Nanobody variants against a Sphingobacteriaceae S4 domain protein

The target is an RNA-binding S4 domain-containing protein from Sphingobacteriaceae.

Target sequence: MQTFTLKGEFIQMIQLLKVMNWVEHGAMAQWVVEEGLVKYNGEVDLRKRLKVKVGDIVEFDGNKVKII

Starting nanobody, numbered sequentially along the chain: EVQLVESGGGLVQPGGSLRLSCAASGFSISRVNSGWFRQAPGQEREFVALIGRRDGSTDYSDSAKGRFTISRDNAKNTVYLQMNSLKPEDTGVYFCAAMYMRTGGGDLTPEFYWGQGTQVTVSS

Every structure and binding effect described here is a computational prediction, not a measurement.

How is the Met101Val variant predicted to fare against the target, compared with the starting nanobody? It fares better, and becomes the baseline on which further swaps are made. In the binder's CDR3 loop, methionine and valine both rest against target Glu35 and Leu37. The unchanged partners do not explain the gain, though a shorter, less flexible side chain may cost less to hold in place.

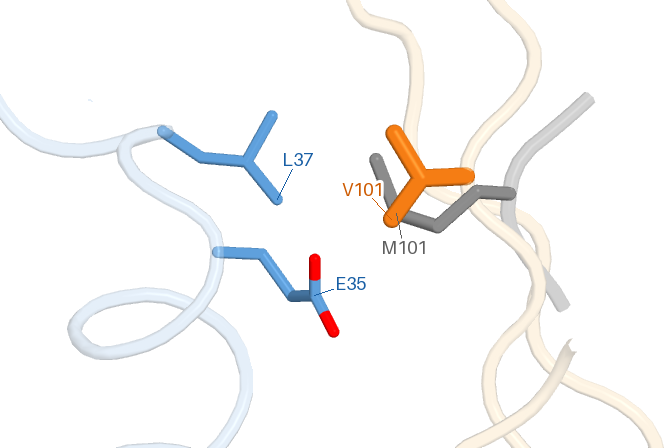
Met101Val beside target Glu35 and Leu37, with the old side chain gray, the new one orange and target residues blue. Throughout, dashed lines are the polar contacts of just the one model drawn; the description keeps to bonds found in a majority of the models.

What would you expect Met99Phe to do to binding? Probably weaken it greatly, so the baseline stays. Met99 in CDR3 lies against Trp31, Val32 and Glu35 of the target's helix and nearby Leu37. With phenylalanine, no reliable binding arrangement emerges. A rigid ring may fit poorly where methionine can bend.

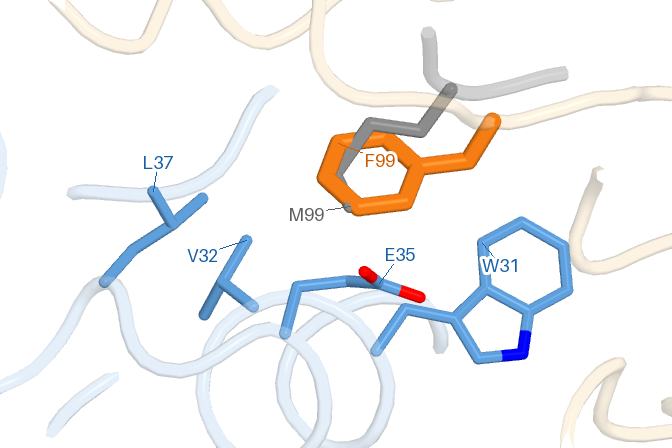
Met99Phe with target Trp31, Val32, Glu35 and Leu37.

Is the nanobody predicted to bind better with Leu50Trp? No, worse. Leu50 in CDR2 touches target Gln30 and Trp31, whereas tryptophan keeps only the Trp31 contact. Binder Asp59 also loses its hydrogen bond to target Gln30, suggesting that the larger side chain disturbs the local fit.

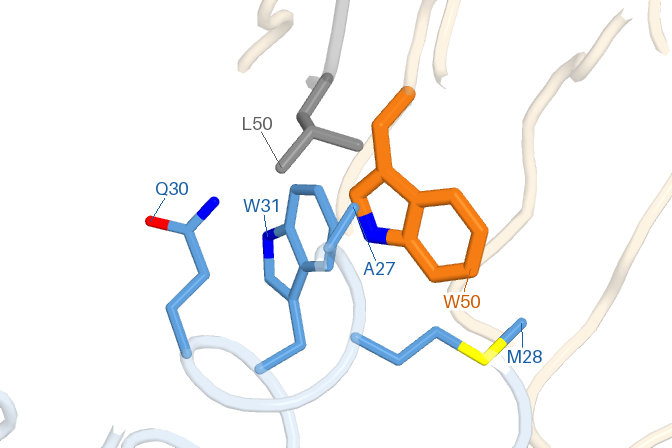
Leu50Trp with target Ala27, Met28, Gln30 and Trp31.

How does Ser34Trp compare with the baseline in the predictions? It fares worse. Both serine and tryptophan at this CDR1 position only graze target Trp31, so the extra bulk adds no real contact and the interface offers no clear reason for the decline.

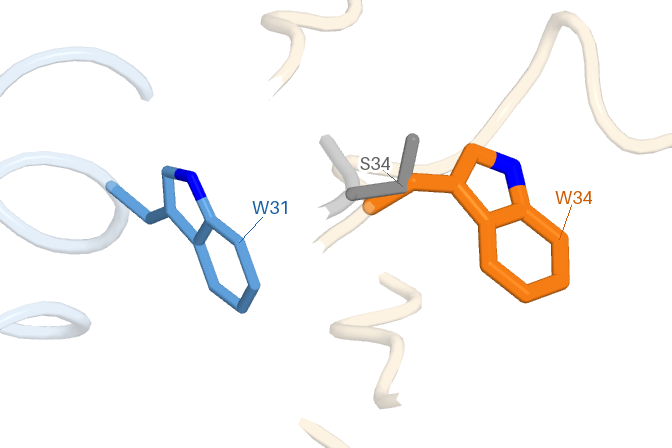
Ser34Trp near target Trp31.

What effect on binding should we expect from Asn33Glu/Ser34Leu? Probably a large loss. In the baseline's CDR1, Asn33 leans on target Trp31 and hydrogen-bonds to target Glu35, while Ser34 makes little contact. The variant cannot be placed confidently on the target. The new glutamate may repel Glu35, but either swap could be responsible.

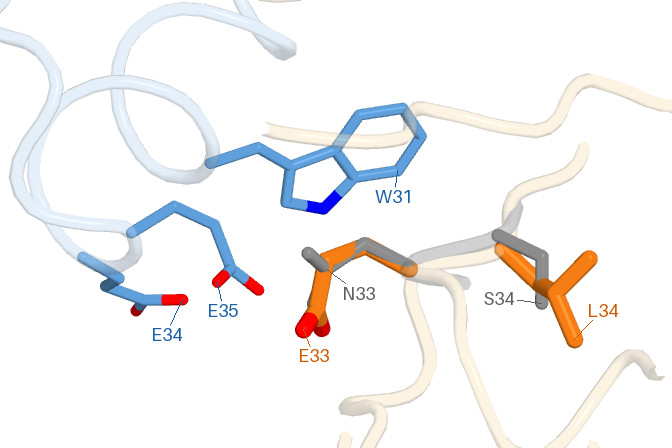
Asn33Glu/Ser34Leu laid onto the baseline's pose, with target Trp31, Glu34 and Glu35.

Does Asn33Ala give better predicted binding? No, worse. Alanine still touches target Trp31, but its methyl group cannot replace the hydrogen bond from asparagine's amide to target Glu35. That missing bond is the likely cost.

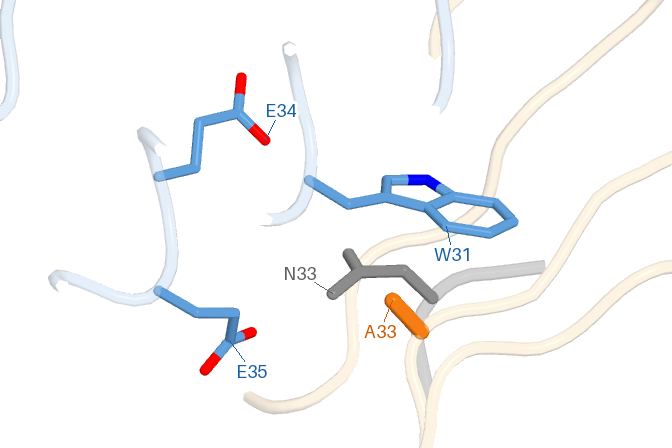
Asn33Ala with target Trp31, Glu34 and Glu35.

How does the modelled Arg53His variant fare? Worse than the baseline. Arg53 in CDR2 forms a salt bridge with target Glu35, and histidine makes a hydrogen bond instead. Being shorter and mostly uncharged at neutral pH, histidine is probably a poorer partner for the carboxylate.

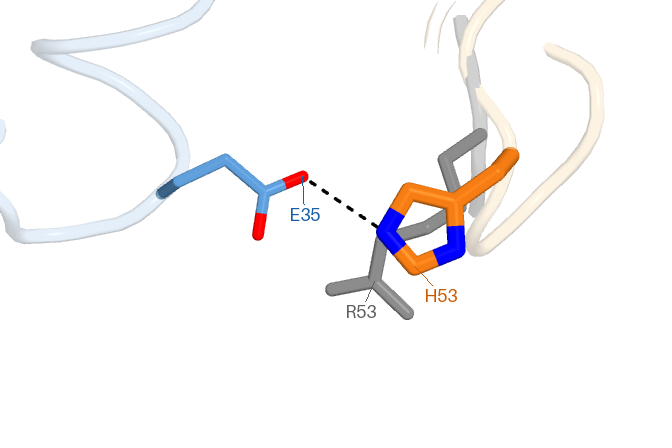
Arg53His beside target Glu35.

What is Phe112Leu expected to do to binding strength? Probably reduce it sharply. Phe112 in CDR3 sits against target Glu24 and Met28, and with leucine there is no dependable model of the complex. Since leucine is also hydrophobic, the ring's size and flat shape seem to matter.

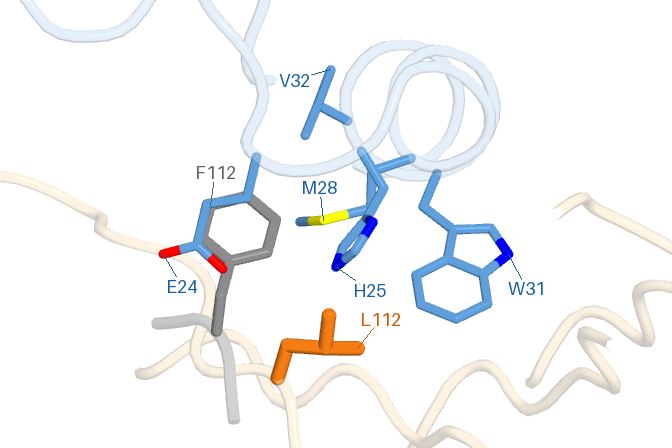
Phe112Leu with target Glu24, His25, Met28, Trp31 and Val32.

Is computed binding any better with Ser34Tyr/Phe112Met? No, far worse. The pair adds bulk where the binder only brushes target Trp31 and removes the ring that meets target Glu24 and Met28. Its new contacts are too uncertain to describe. Each position has already suffered from a single swap, so both may contribute.

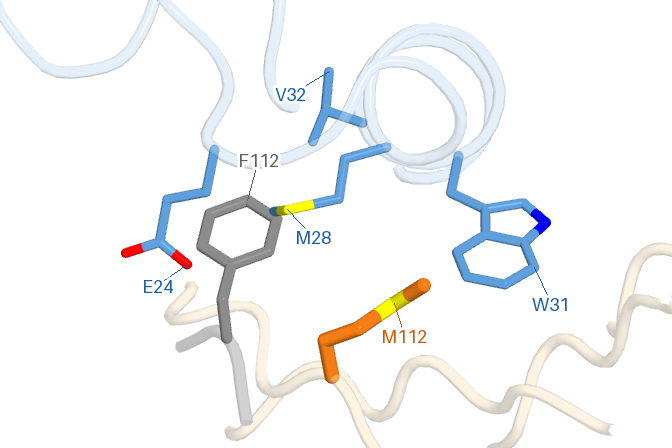
Phe112Met with target Glu24, Met28, Trp31 and Val32.

How is Asn33Asp/Phe112Ala predicted to fare? Far worse, with no convincing placement on the target. Aspartate turns a hydrogen-bond donor to target Glu35 into a like charge, while alanine strips away the ring beside target Glu24 and Met28. Both are plausible penalties, but this variant cannot separate them.

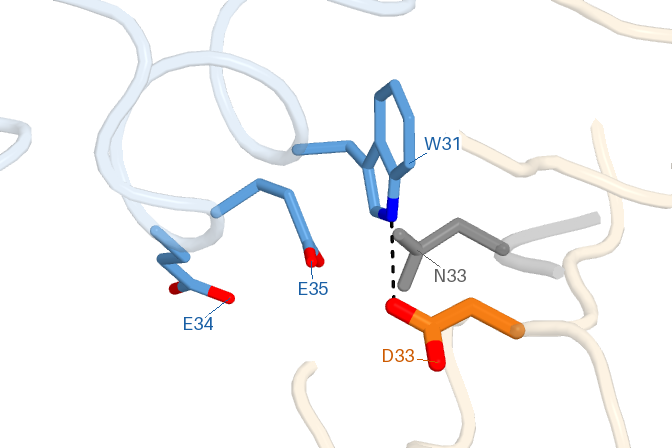
Asn33Asp with target Trp31, Glu34 and Glu35.

What would you expect of Asn33Ile? Probably much weaker binding. The prediction gives no trustworthy contacts to set beside those of asparagine with target Trp31 and Glu35. Alanine also gives up the hydrogen bond yet does less harm, which suggests that isoleucine's branched bulk is a further problem.

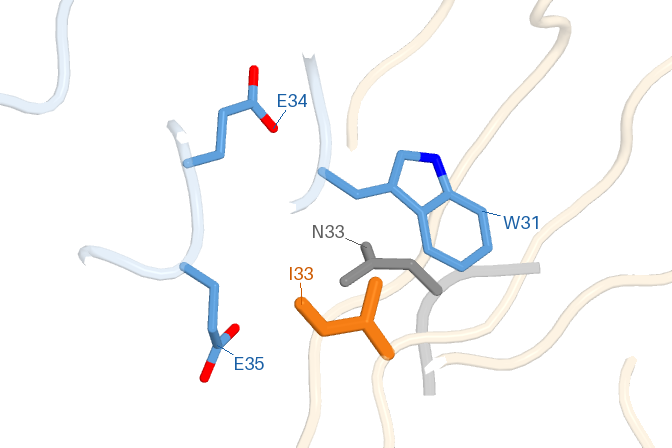
Asn33Ile with target Trp31, Glu34 and Glu35.

Does Asn33Phe improve predicted binding? No, it makes it far worse. A ring could in principle stack on target Trp31, but no credible complex appears. Phenylalanine cannot supply the side-chain hydrogen bond to target Glu35 and may be too large for the site.

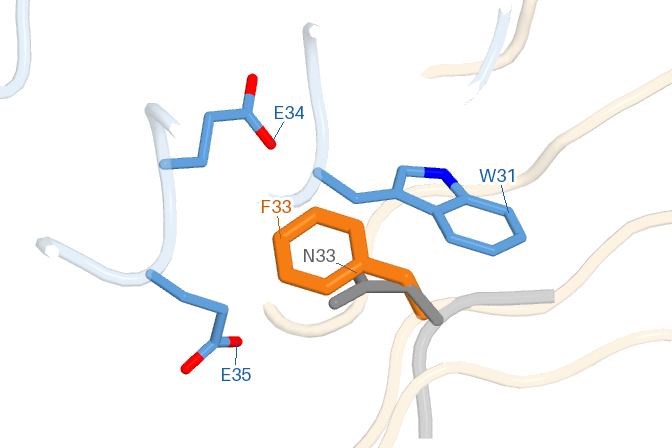
Asn33Phe with target Trp31, Glu34 and Glu35.

How does Ser34Trp/Met99Val measure up in the predictions? It fares far worse, and its position on the target is unresolved. Ser34Trp alone is less damaging, so Met99Val appears to add to the loss. Valine may be too short to cover the patch around target Trp31 and Val32 that methionine reaches.

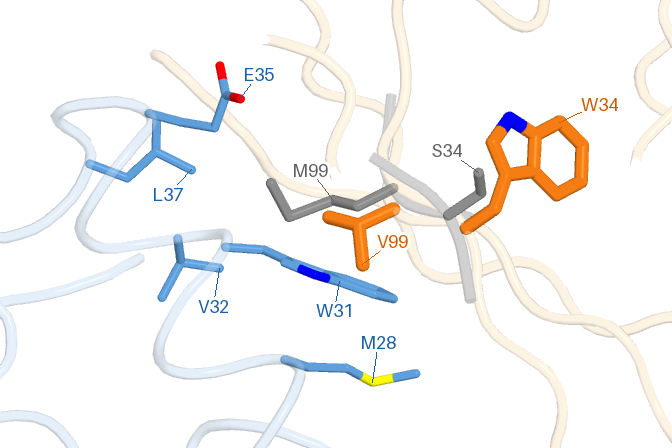
Ser34Trp/Met99Val with target Met28, Trp31, Val32, Glu35 and Leu37.

What is the expected effect of Leu108Arg on binding? Probably to strengthen it, and this variant becomes the baseline. Leu108 in CDR3 touches only target Leu37. Arginine keeps that contact and adds both a salt bridge to target Glu35 and a hydrogen bond to its backbone. A long aliphatic stem with a charged tip seems to suit these neighboring hydrophobic and acidic residues.

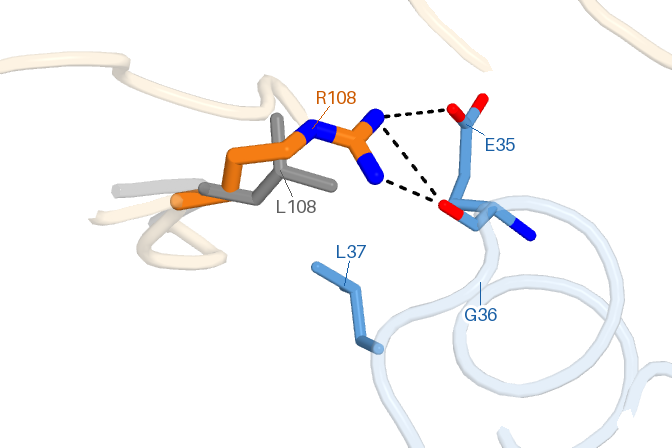
Leu108Arg with target Glu35, Gly36 and Leu37.

Is this new baseline predicted to bind better with Met99Phe? No, far worse. The ring keeps methionine's contacts with target Trp31, Val32 and Glu35 and also reaches Leu37, while binder Asp59 loses its hydrogen bond to target Gln30. These changes hardly explain so large a drop, though the ring may strain the fit.

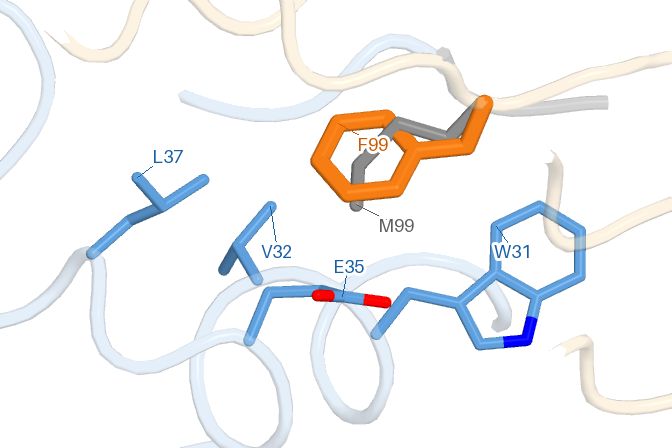
Met99Phe beside target Trp31, Val32, Glu35 and Leu37.

How does Asn33Ile/Met99Tyr fare when modelled? Far worse, yielding no reliable bound structure. It removes the amide that bonds to target Glu35 and puts a ring where methionine meets the target's helix. Their shares are unknown, but Asn33Ile and the similar Met99Phe each do badly alone.

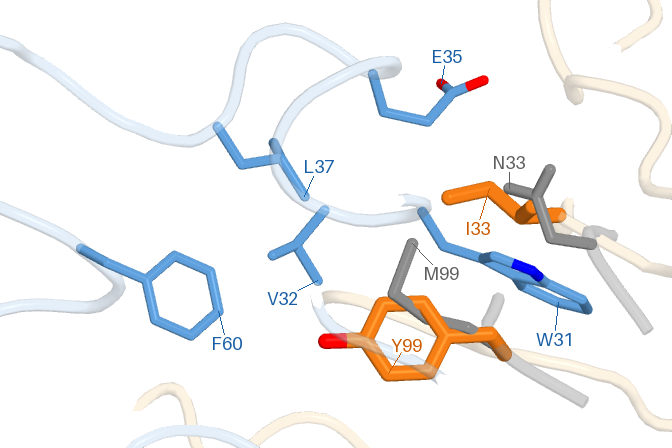
Asn33Ile/Met99Tyr with target Trp31, Val32, Glu35, Leu37 and Phe60.

What would you expect Val32Ala/Met99Leu to do to the nanobody's binding? Probably strengthen it, and both swaps join the baseline. Binder position 32, in CDR1, has no consistent target contact before or after. Leu99 stays against target Trp31 and Val32 but gives up Glu35. Elsewhere, binder Phe112 gains target Val23, binder Pro110 leaves target Leu37, and binder Asp59 loses its bond to target Gln30. Leucine may fit the helix more neatly, or alanine may help shape CDR1, but neither swap can be credited alone.

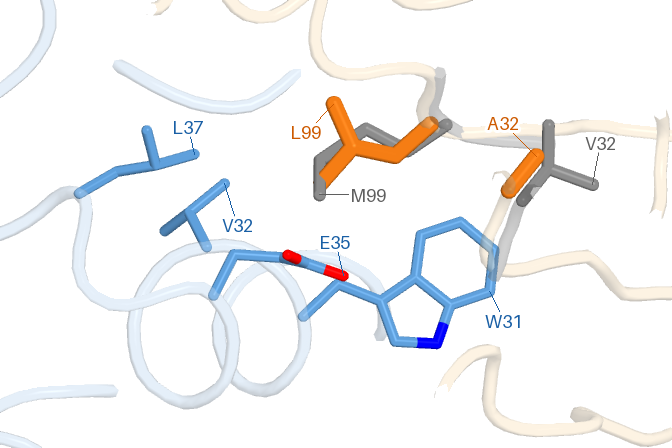
Binder swaps Val32Ala/Met99Leu with target Trp31, Val32, Glu35 and Leu37.

Does Asn33Ala improve computed binding on this baseline? No, it worsens it, so asparagine stays. Alanine again keeps target Trp31 and loses the hydrogen bond to target Glu35. Binder Asp59 and Pro110 regain their lost contacts and Leu50 reaches target Ala27, while binder Phe112 leaves target Val23. The gains apparently do not offset the losses.

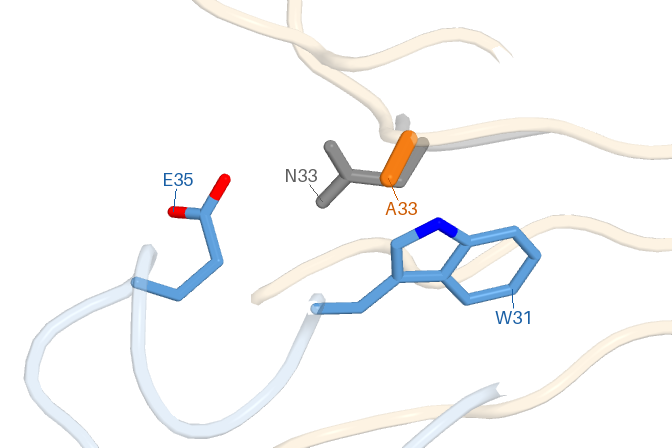
Asn33Ala with target Trp31 and Glu35.

Which design comes out best overall? The one carrying Val32Ala/Met99Leu/Met101Val/Leu108Arg. It is predicted to bind far better than the start, although its modelled interface is only moderately confident.

Its sequence: EVQLVESGGGLVQPGGSLRLSCAASGFSISRANSGWFRQAPGQEREFVALIGRRDGSTDYSDSAKGRFTISRDNAKNTVYLQMNSLKPEDTGVYFCAALYVRTGGGDRTPEFYWGQGTQVTVSS

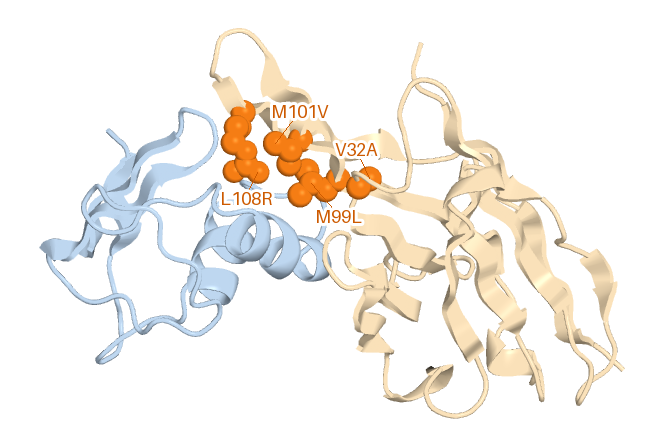
The whole final complex, with the target pale blue, the binder pale orange and the side chains that differ from the start as orange spheres.

What, then, does this target want from a binder? The predictions favor hydrogen-bond donors and positive charge around target Glu35, supplied by a compact asparagine at binder position 33 and arginines at 53 and 108. They also favor aliphatic side chains of moderate size nearby, with binder Leu50 on target Trp31, leucine or methionine at 99 on target Trp31 and Val32, and binder Val101 by target Glu35 and Leu37.

An aromatic ring is favored at binder position 112, where phenylalanine meets target Val23, Glu24, Met28, Val32 and Phe60. Binder framework residues Phe37, Arg45, Phe47 and Trp114 together cover target Glu24, His25, Ala27 and Met28, and binder Pro110 meets target Phe60 and Asp61, though no variant tests these positions.

On the binder, the predictions argue against replacing Asn33, especially with something bulky, trading Arg53 for histidine, removing the ring at 112, or introducing large rings at 34, 50 or 99. Acidic residues at 33 and valine at 99 also look unfavorable, but they appear only alongside other swaps.